The target is RsfS, the ribosomal silencing factor of Anaplasma marginale. The site runs across a set of beta strands and takes in the neighbouring helical residues and loops, including the C-terminal tail.

Target sequence: MFGGFSVPGYTELKDSVVAVLDEHSASDIVVLDVAGRCQLTEHMIIASGNSSTHVKSLVEHIKKKVSKSGKVLVEGLRDGNWVVISMEGVIVHIFRPEVRSYYRLEELWSHSSRESAQCAGA

The starting minibinder, 73 residues long: GEEEEEQEEAKYAVIYYSKALGAQRRVERAAEEGDEEEERRAKRALRRVLRKARRRVSRKYAPLFEASRRVLQ

Modelled complex:
Amino acid sequence: MFGGFSVPGYTELKDSVVAVLDEHSASDIVVLDVAGRCQLTEHMIIASGNSSTHVKSLVEHIKKKVSKSGKVLVEGLRDGNWVVISMEGVIVHIFRPEVRSYYRLEELWSHSSRESAQCAGA
Amino acid sequence: GEEEEEQEEAKYAVIYYSKALGAQRRVERAAEEGDEEEERRAKRALRRVLRKARRRVSRKYAPLFEASRRVLQ
């Protein structure tokens, strides 16, 4: 139960993005908690759209849903192959499936990998 | 304020770091496979990402891109 006025946490924002992805038929939605390895963001969401058009549509729905939570930055929208959406505390990667398999971004953020990705602050 | 500026900087840094990691991985894979044409394409993509990062990402995050820059040398 939520009560009183409080600053929303990034978990609530992350949950909103996941809900949009699910509602609009994104596939293979993965959520990674990267707060322990990254000072730049807390949640990383990776998902697939079945075509460039679907990927672009997912992006537009996410932007609409989170528009009141602050400025959203988007990179890679033109091609619709790998779009990255950055917002406060949350980063979203939306891929076409074959592009996702090519980059294997999840492996870079694996807890058990000696070569895991990290983003320490300056 | 300062907090909003820090958040904006972080949003840019994480986007371009993600793209640079992807492009770097693409270069490394092409080199391992001996695919000379793909390696050239991947290096061009990485150069474009690093050029954008230089313009849009605060200099304090430059170390995030060190490995990617090395791949091009």

Every structure and binding outcome here comes from prediction, and none has been measured.

The binder's first helix makes most of the starting contacts. Its K11, V14 and I15 lie against the target's strands, Y17 reaches target W109 and the tail, and R25, R26 and R29 sit around target Y102 and Y103. Each mutant is made from, and compared with, the best design so far, which I call the template.

The first mutant swaps Y to F at position 16 and Y to D at position 17, and is predicted to bind far worse than the template. Binder Y16 hydrogen-bonds to target E75, while Y17 rests on target W109, Q118 and C119. The mutant cannot be placed reliably, so I can only suspect that a short, charged aspartate is a poor substitute for that ring.

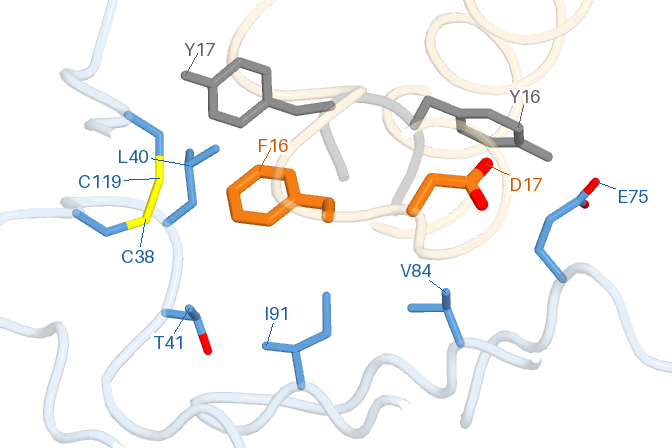
Y to F at position 16 and Y to D at position 17, laid onto the template's pose, with old side chains gray, new ones orange and target residues, including L40, E75 and C119, blue. The close-ups each come from a single predicted structure, whose polar contacts are dashed; some don't hold up in repeat predictions, and the text doesn't count them.

With Y to I at position 17 and G to L at position 22, predicted binding is greatly weakened, and no trustworthy pose emerges. Binder G22 leaves only backbone near target W82 and Y103, so leucine may crowd them, though losing the ring at 17 could matter as much.

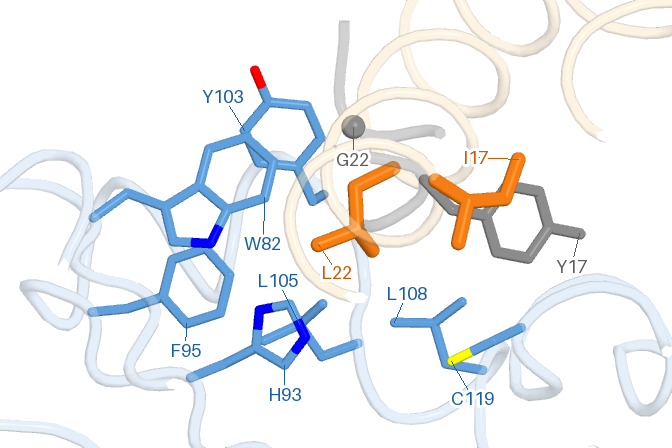
Y to I at position 17 and G to L at position 22, with target W82, Y103 and C119.

Next come R to W at position 25 and R to T at position 29, and modelled binding is weaker than the template's. Binder W25 still meets target L108 but gives up the salt bridge to E107 and the hydrogen bond to the Y103 backbone. Binder T29 loses hold of target Y102. This edge seems to reward long polar side chains.

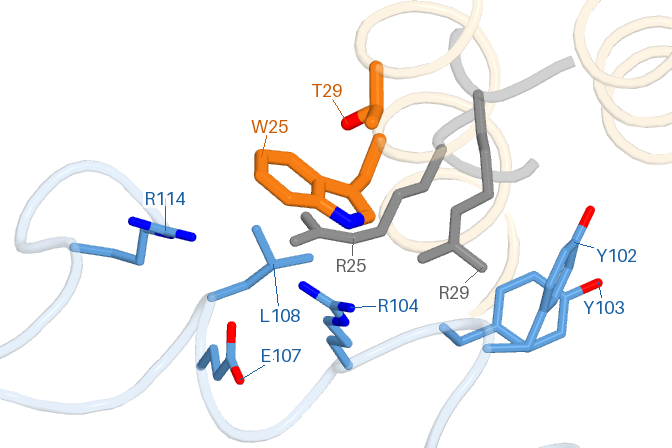
R to W at position 25 and R to T at position 29, with target Y102, Y103, E107 and L108.

Swapping K to R at position 11 and Y to L at position 17 is predicted to disfavor the complex. Arginine keeps the lysine's packing against target L73, S86 and M87 but drops its hydrogen bond to the K71 backbone. Of the tyrosine's partners, leucine retains only target C119. Either loss could be responsible.

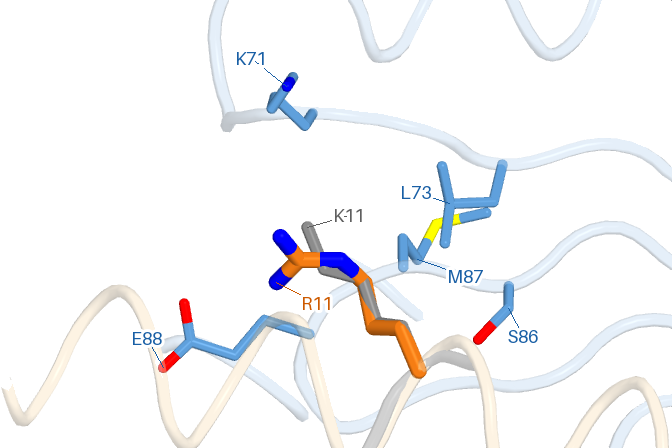
K to R at position 11, with target K71, L73, S86 and M87.

S to D at position 18 with K to L at position 60 sharply reduces computed binding. Binder S18 just brushes target W82, I91 and H93, and K60 lies against target A122. Burying a carboxylate can be costly, but without a dependable pose the cause stays open.

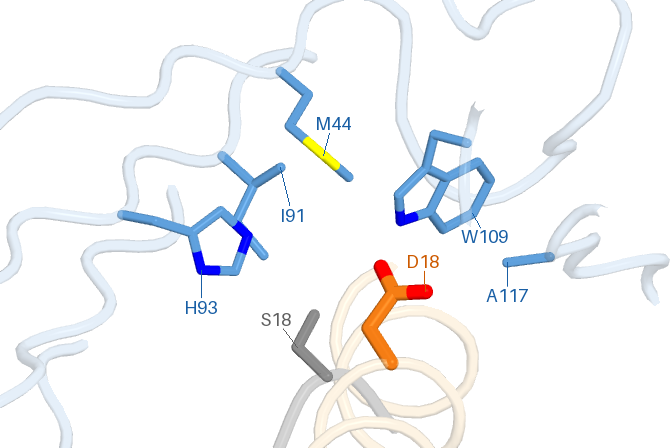
S to D at position 18, laid onto the template's pose, with target I91, H93 and W109.

According to the prediction, the mutant with Y to R at position 17 and L to I at position 21 binds worse than the template. Arginine preserves the hydrogen bond to the target's Q118 backbone but not the packing against W109 and C119, and position 21 remains in only glancing contact. Binder R25 also loses its salt bridge to target E107. The hydrogen bond alone may not replace what tyrosine offers.

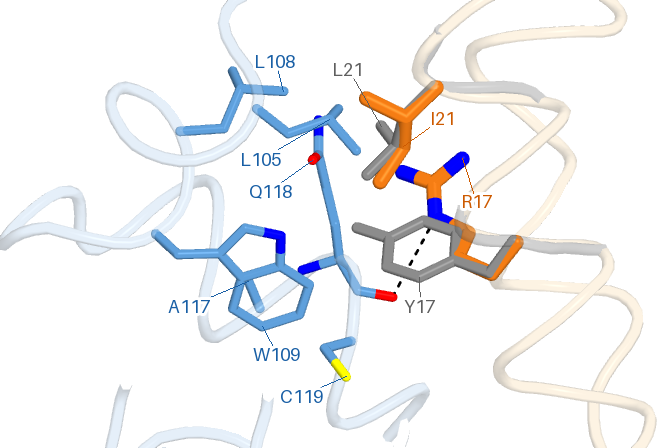
Y to R at position 17 and L to I at position 21, with target L108, W109, Q118 and C119.

The mutant with A to N at position 13 and R to Q at position 29 is expected to bind far worse. Binder A13 grazes target L40, an unwelcoming neighbour for a polar amide, and R29 hydrogen-bonds to the target's Y102 backbone. There is no reliable pose to tell us which swap matters.

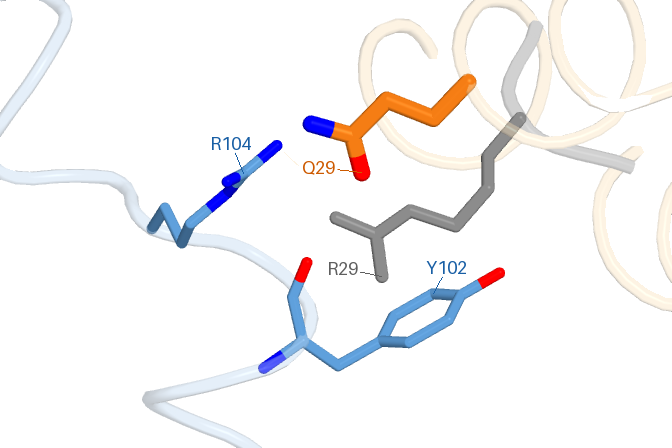
R to Q at position 29, with target Y102 and R104.

For Y to F at position 16 with Y to K at position 17, the prediction is weakened binding. Phenylalanine stays against target E75 but has no hydroxyl to bond with it, and lysine only skims target Q118 and C119. I suspect the lost packing at 17, though the swaps are not separated.

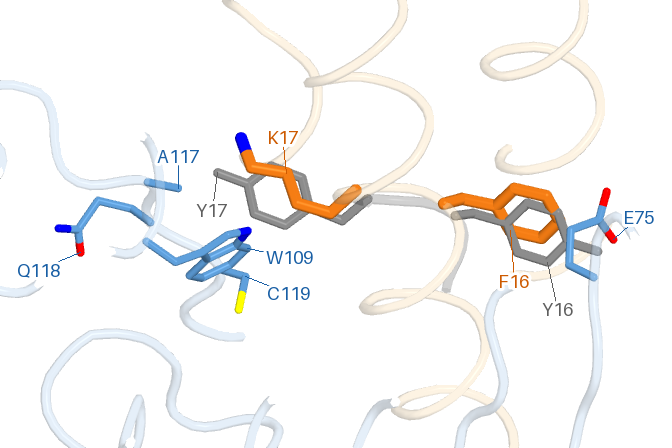
Y to F at position 16 and Y to K at position 17, with target E75, Q118 and C119.

With A to V at position 23 and Q to R at position 24, modelled binding is stronger than the template's. Valine settles against target Y103, which alanine hardly reaches, and arginine forms a salt bridge with target E115 where glutamine has no steady partner. Either gain, or both, may outweigh small losses elsewhere, including binder Y17's hydrogen bond. This mutant becomes the template.

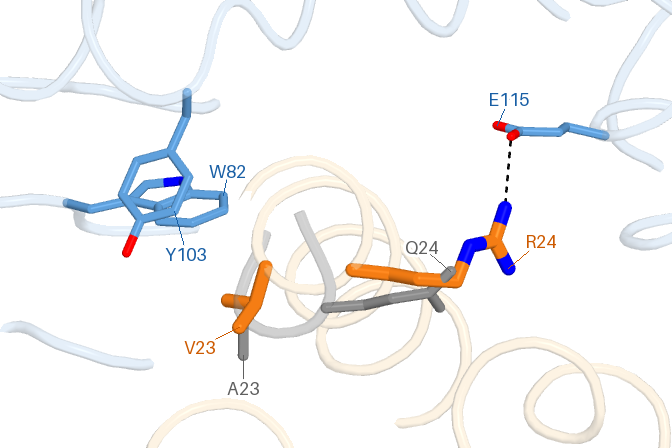
A to V at position 23 and Q to R at position 24, with target W82, Y103 and E115.

Swapping K to Q at position 11 and Y to W at position 12 seems, in the model, to favor the complex. Glutamine gives up a salt bridge to target E88 but hydrogen-bonds to the backbones of target K71 and S86, a natural job for an amide that both donates and accepts. Tryptophan puts a broader ring on target L73, and binder Y17 regains its bond to target Q118. Both swaps go into the template, with the credit undivided.

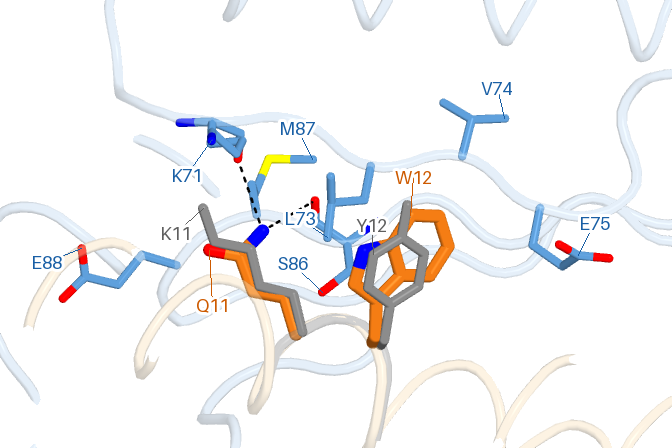
K to Q at position 11 and Y to W at position 12, with target K71, L73, S86 and E88.

Y to L at position 17 with R to E at position 29 does essentially nothing to predicted binding. Leucine again holds only target C119, while glutamate trades a hydrogen bond to the target's Y102 backbone for a salt bridge with R104. A loss and a gain may be cancelling, and the template stays as it is.

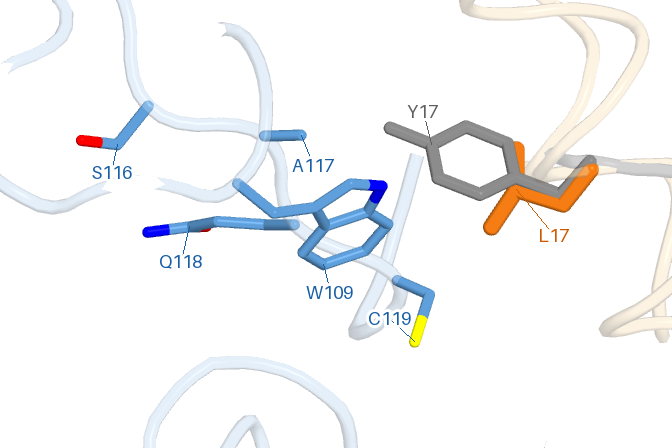
Y to L at position 17, with target W109, Q118 and C119.

By prediction, the mutant with W to L at position 12 and S to D at position 18 binds much like the template, and it is not kept. Leucine still covers target L73, and aspartate hydrogen-bonds to target H93 and W109, where serine makes little contact. So aspartate can be accommodated here, perhaps because those bonds repay its burial. Its earlier appearance involves a different template and partner swap.

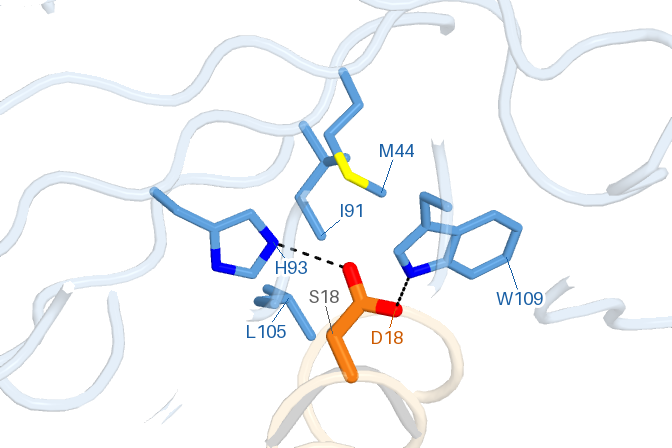
S to D at position 18, with target M44, H93 and W109.

S to V at position 18 with R to I at position 29 gives about equal computed binding, leaving the template in place. Valine fits more closely than serine against target I91 and H93. Isoleucine loses the bond to the target's Y102 backbone, but binder R26 takes one up, which may cushion the loss.

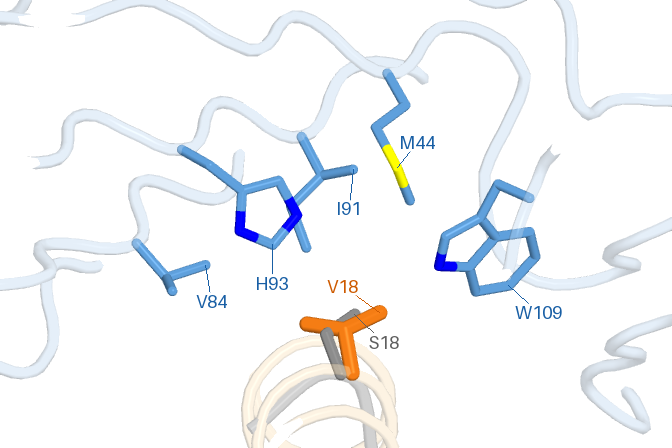
S to V at position 18, with target V84, I91 and H93.

With W to E at position 12 and Y to A at position 17, predicted binding is severely weakened. Glutamate scarcely meets target L73, and alanine loses target W109 and Q118 while only grazing C119. Leucine is tolerated at each position in mutants of this template, so stripping hydrophobic packing from both is the likely trouble.

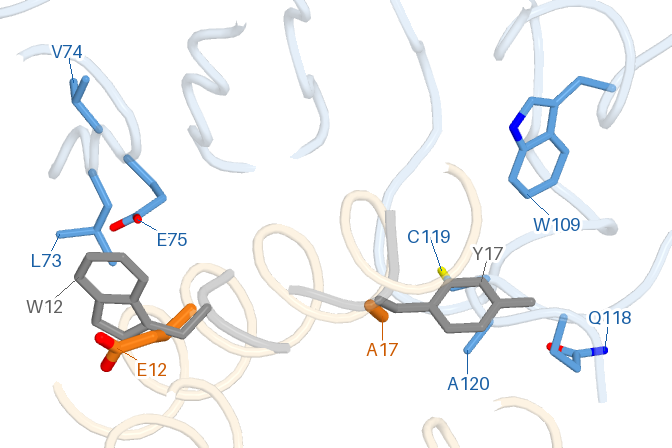
W to E at position 12 and Y to A at position 17, with target L73, W109 and C119.

Next are E to D at position 8 and K to W at position 19, and modelled binding is much weaker than the template's. Aspartate keeps the salt bridge to target K71 but no longer reaches L73. Tryptophan stays against target W82 but loses lysine's hydrogen bond to that backbone and its contact with target V84. Binder K52 also parts from target E75, though R56 steps in. The bulky ring may fit poorly against these strands.

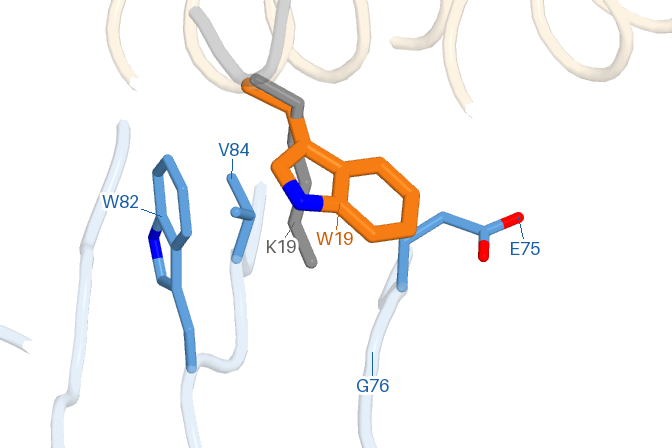
K to W at position 19, with target E75, W82 and V84.

Swapping R to H at position 26 and K to F at position 60 leaves predicted complex formation about unaffected, and neither is kept. Histidine stays against target Y102 and Y103, with hydrogen bonding shifting from Y103 to Y102, while phenylalanine largely lets go of target A122. That tail contact appears dispensable here.

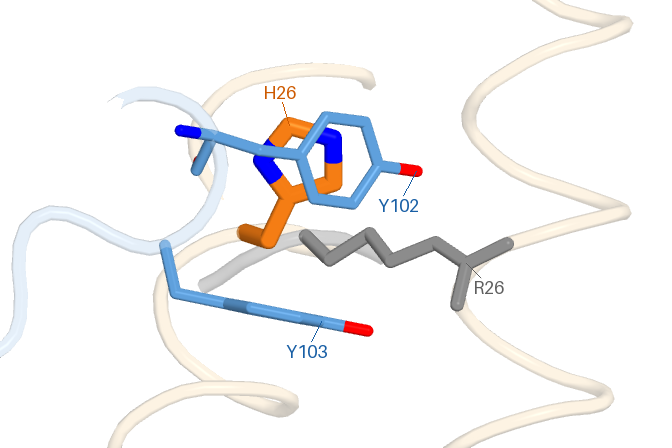
R to H at position 26, with target Y102 and Y103.

Q to H at position 7 with V to Y at position 14 greatly reduces computed binding. Histidine loses the contact with target E88. Tyrosine adds target C38, T41, W109 and C119 to valine's L40 and I91, yet binder Q11 comes off target M87 and binder Y61 off target L40. My reading is that the ring may overfill a space suited to valine.

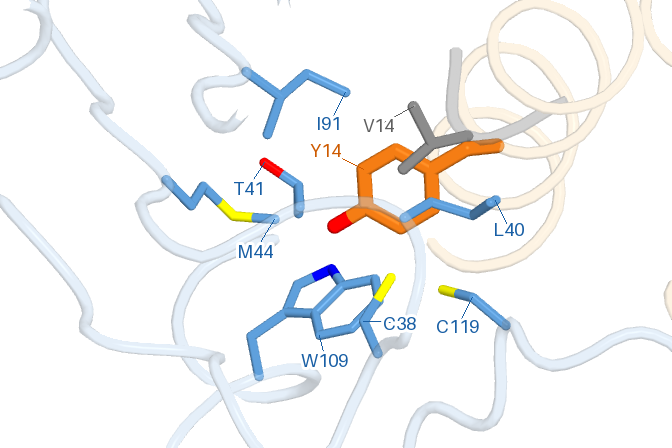
V to Y at position 14, with target L40, T41, I91 and W109.

According to the prediction, the mutant with G to P at position 22 and R to E at position 29 binds better than the template. Proline is usually awkward within a helix, but here its compact ring nestles among target W82, Y103, L105 and L108, where glycine offers almost nothing. Glutamate again pairs with target R104. Binder S18 gains a hydrogen bond to target H93 and K19 a salt bridge to target E75, while binder Y16 and K19 each lose a hydrogen bond. Filling the hollow and matching the charge plausibly both help, and both swaps are kept.

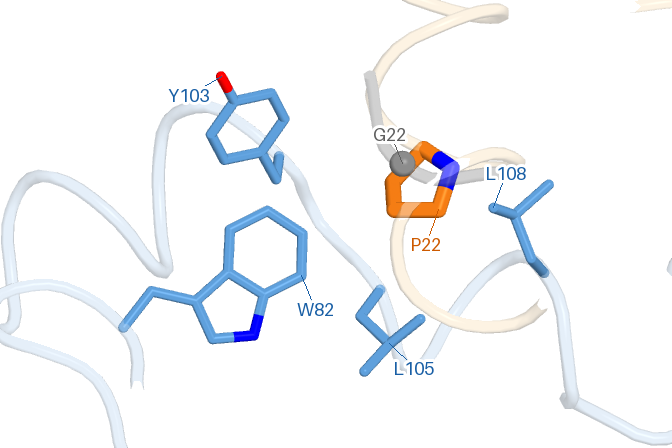
G to P at position 22, with target W82, Y103, L105 and L108.

That mutant is the best design overall, predicted to bind far better than the start. It carries Q11, W12, P22, V23, R24 and E29.

Final sequence: GEEEEEQEEAQWAVIYYSKALPVRRRVEEAAEEGDEEEERRAKRALRRVLRKARRRVSRKYAPLFEASRRVLQ

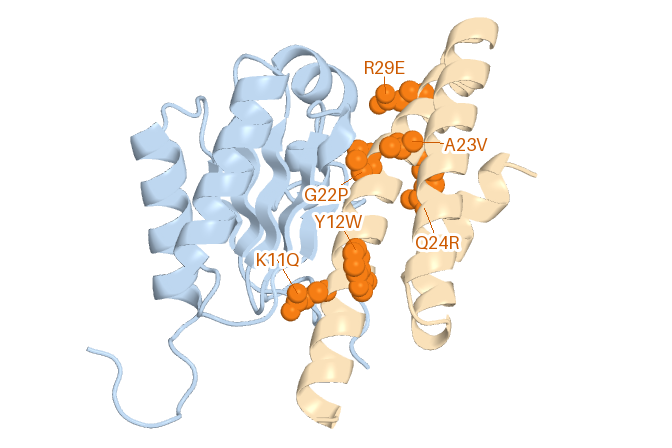
The final complex, with the target pale blue, the binder pale orange and side chains that differ from the start as orange spheres.

What the predictions favor against RsfS is one long helix with side chains sized to the surface, although paired swaps make each preference an inference. Along the strands, they favor an amide at binder position 11 for the target's K71 and S86 backbones, a hydrophobic group at 12 over target L73, modest aliphatic residues at 14 and 15, and a slender lysine at 19 near target E75. Tyrosine is the safest choice at 17, facing the target's tail, whereas 18 can take serine, valine or, in some settings, aspartate.

Further along, they favor compact nonpolar residues at 22 and 23 against target W82 and Y103, arginine at 25 for target E107 and glutamate at 29 for target R104. Binder R24 is less certain, since its salt bridge does not persist in the final model, and positions 26 and 60 allow some variation. The things to avoid are bulky side chains at 14, 19 and 22, removing the hydrophobic packing at 12 and 17, and giving up the polar contacts at 25 and 29 together.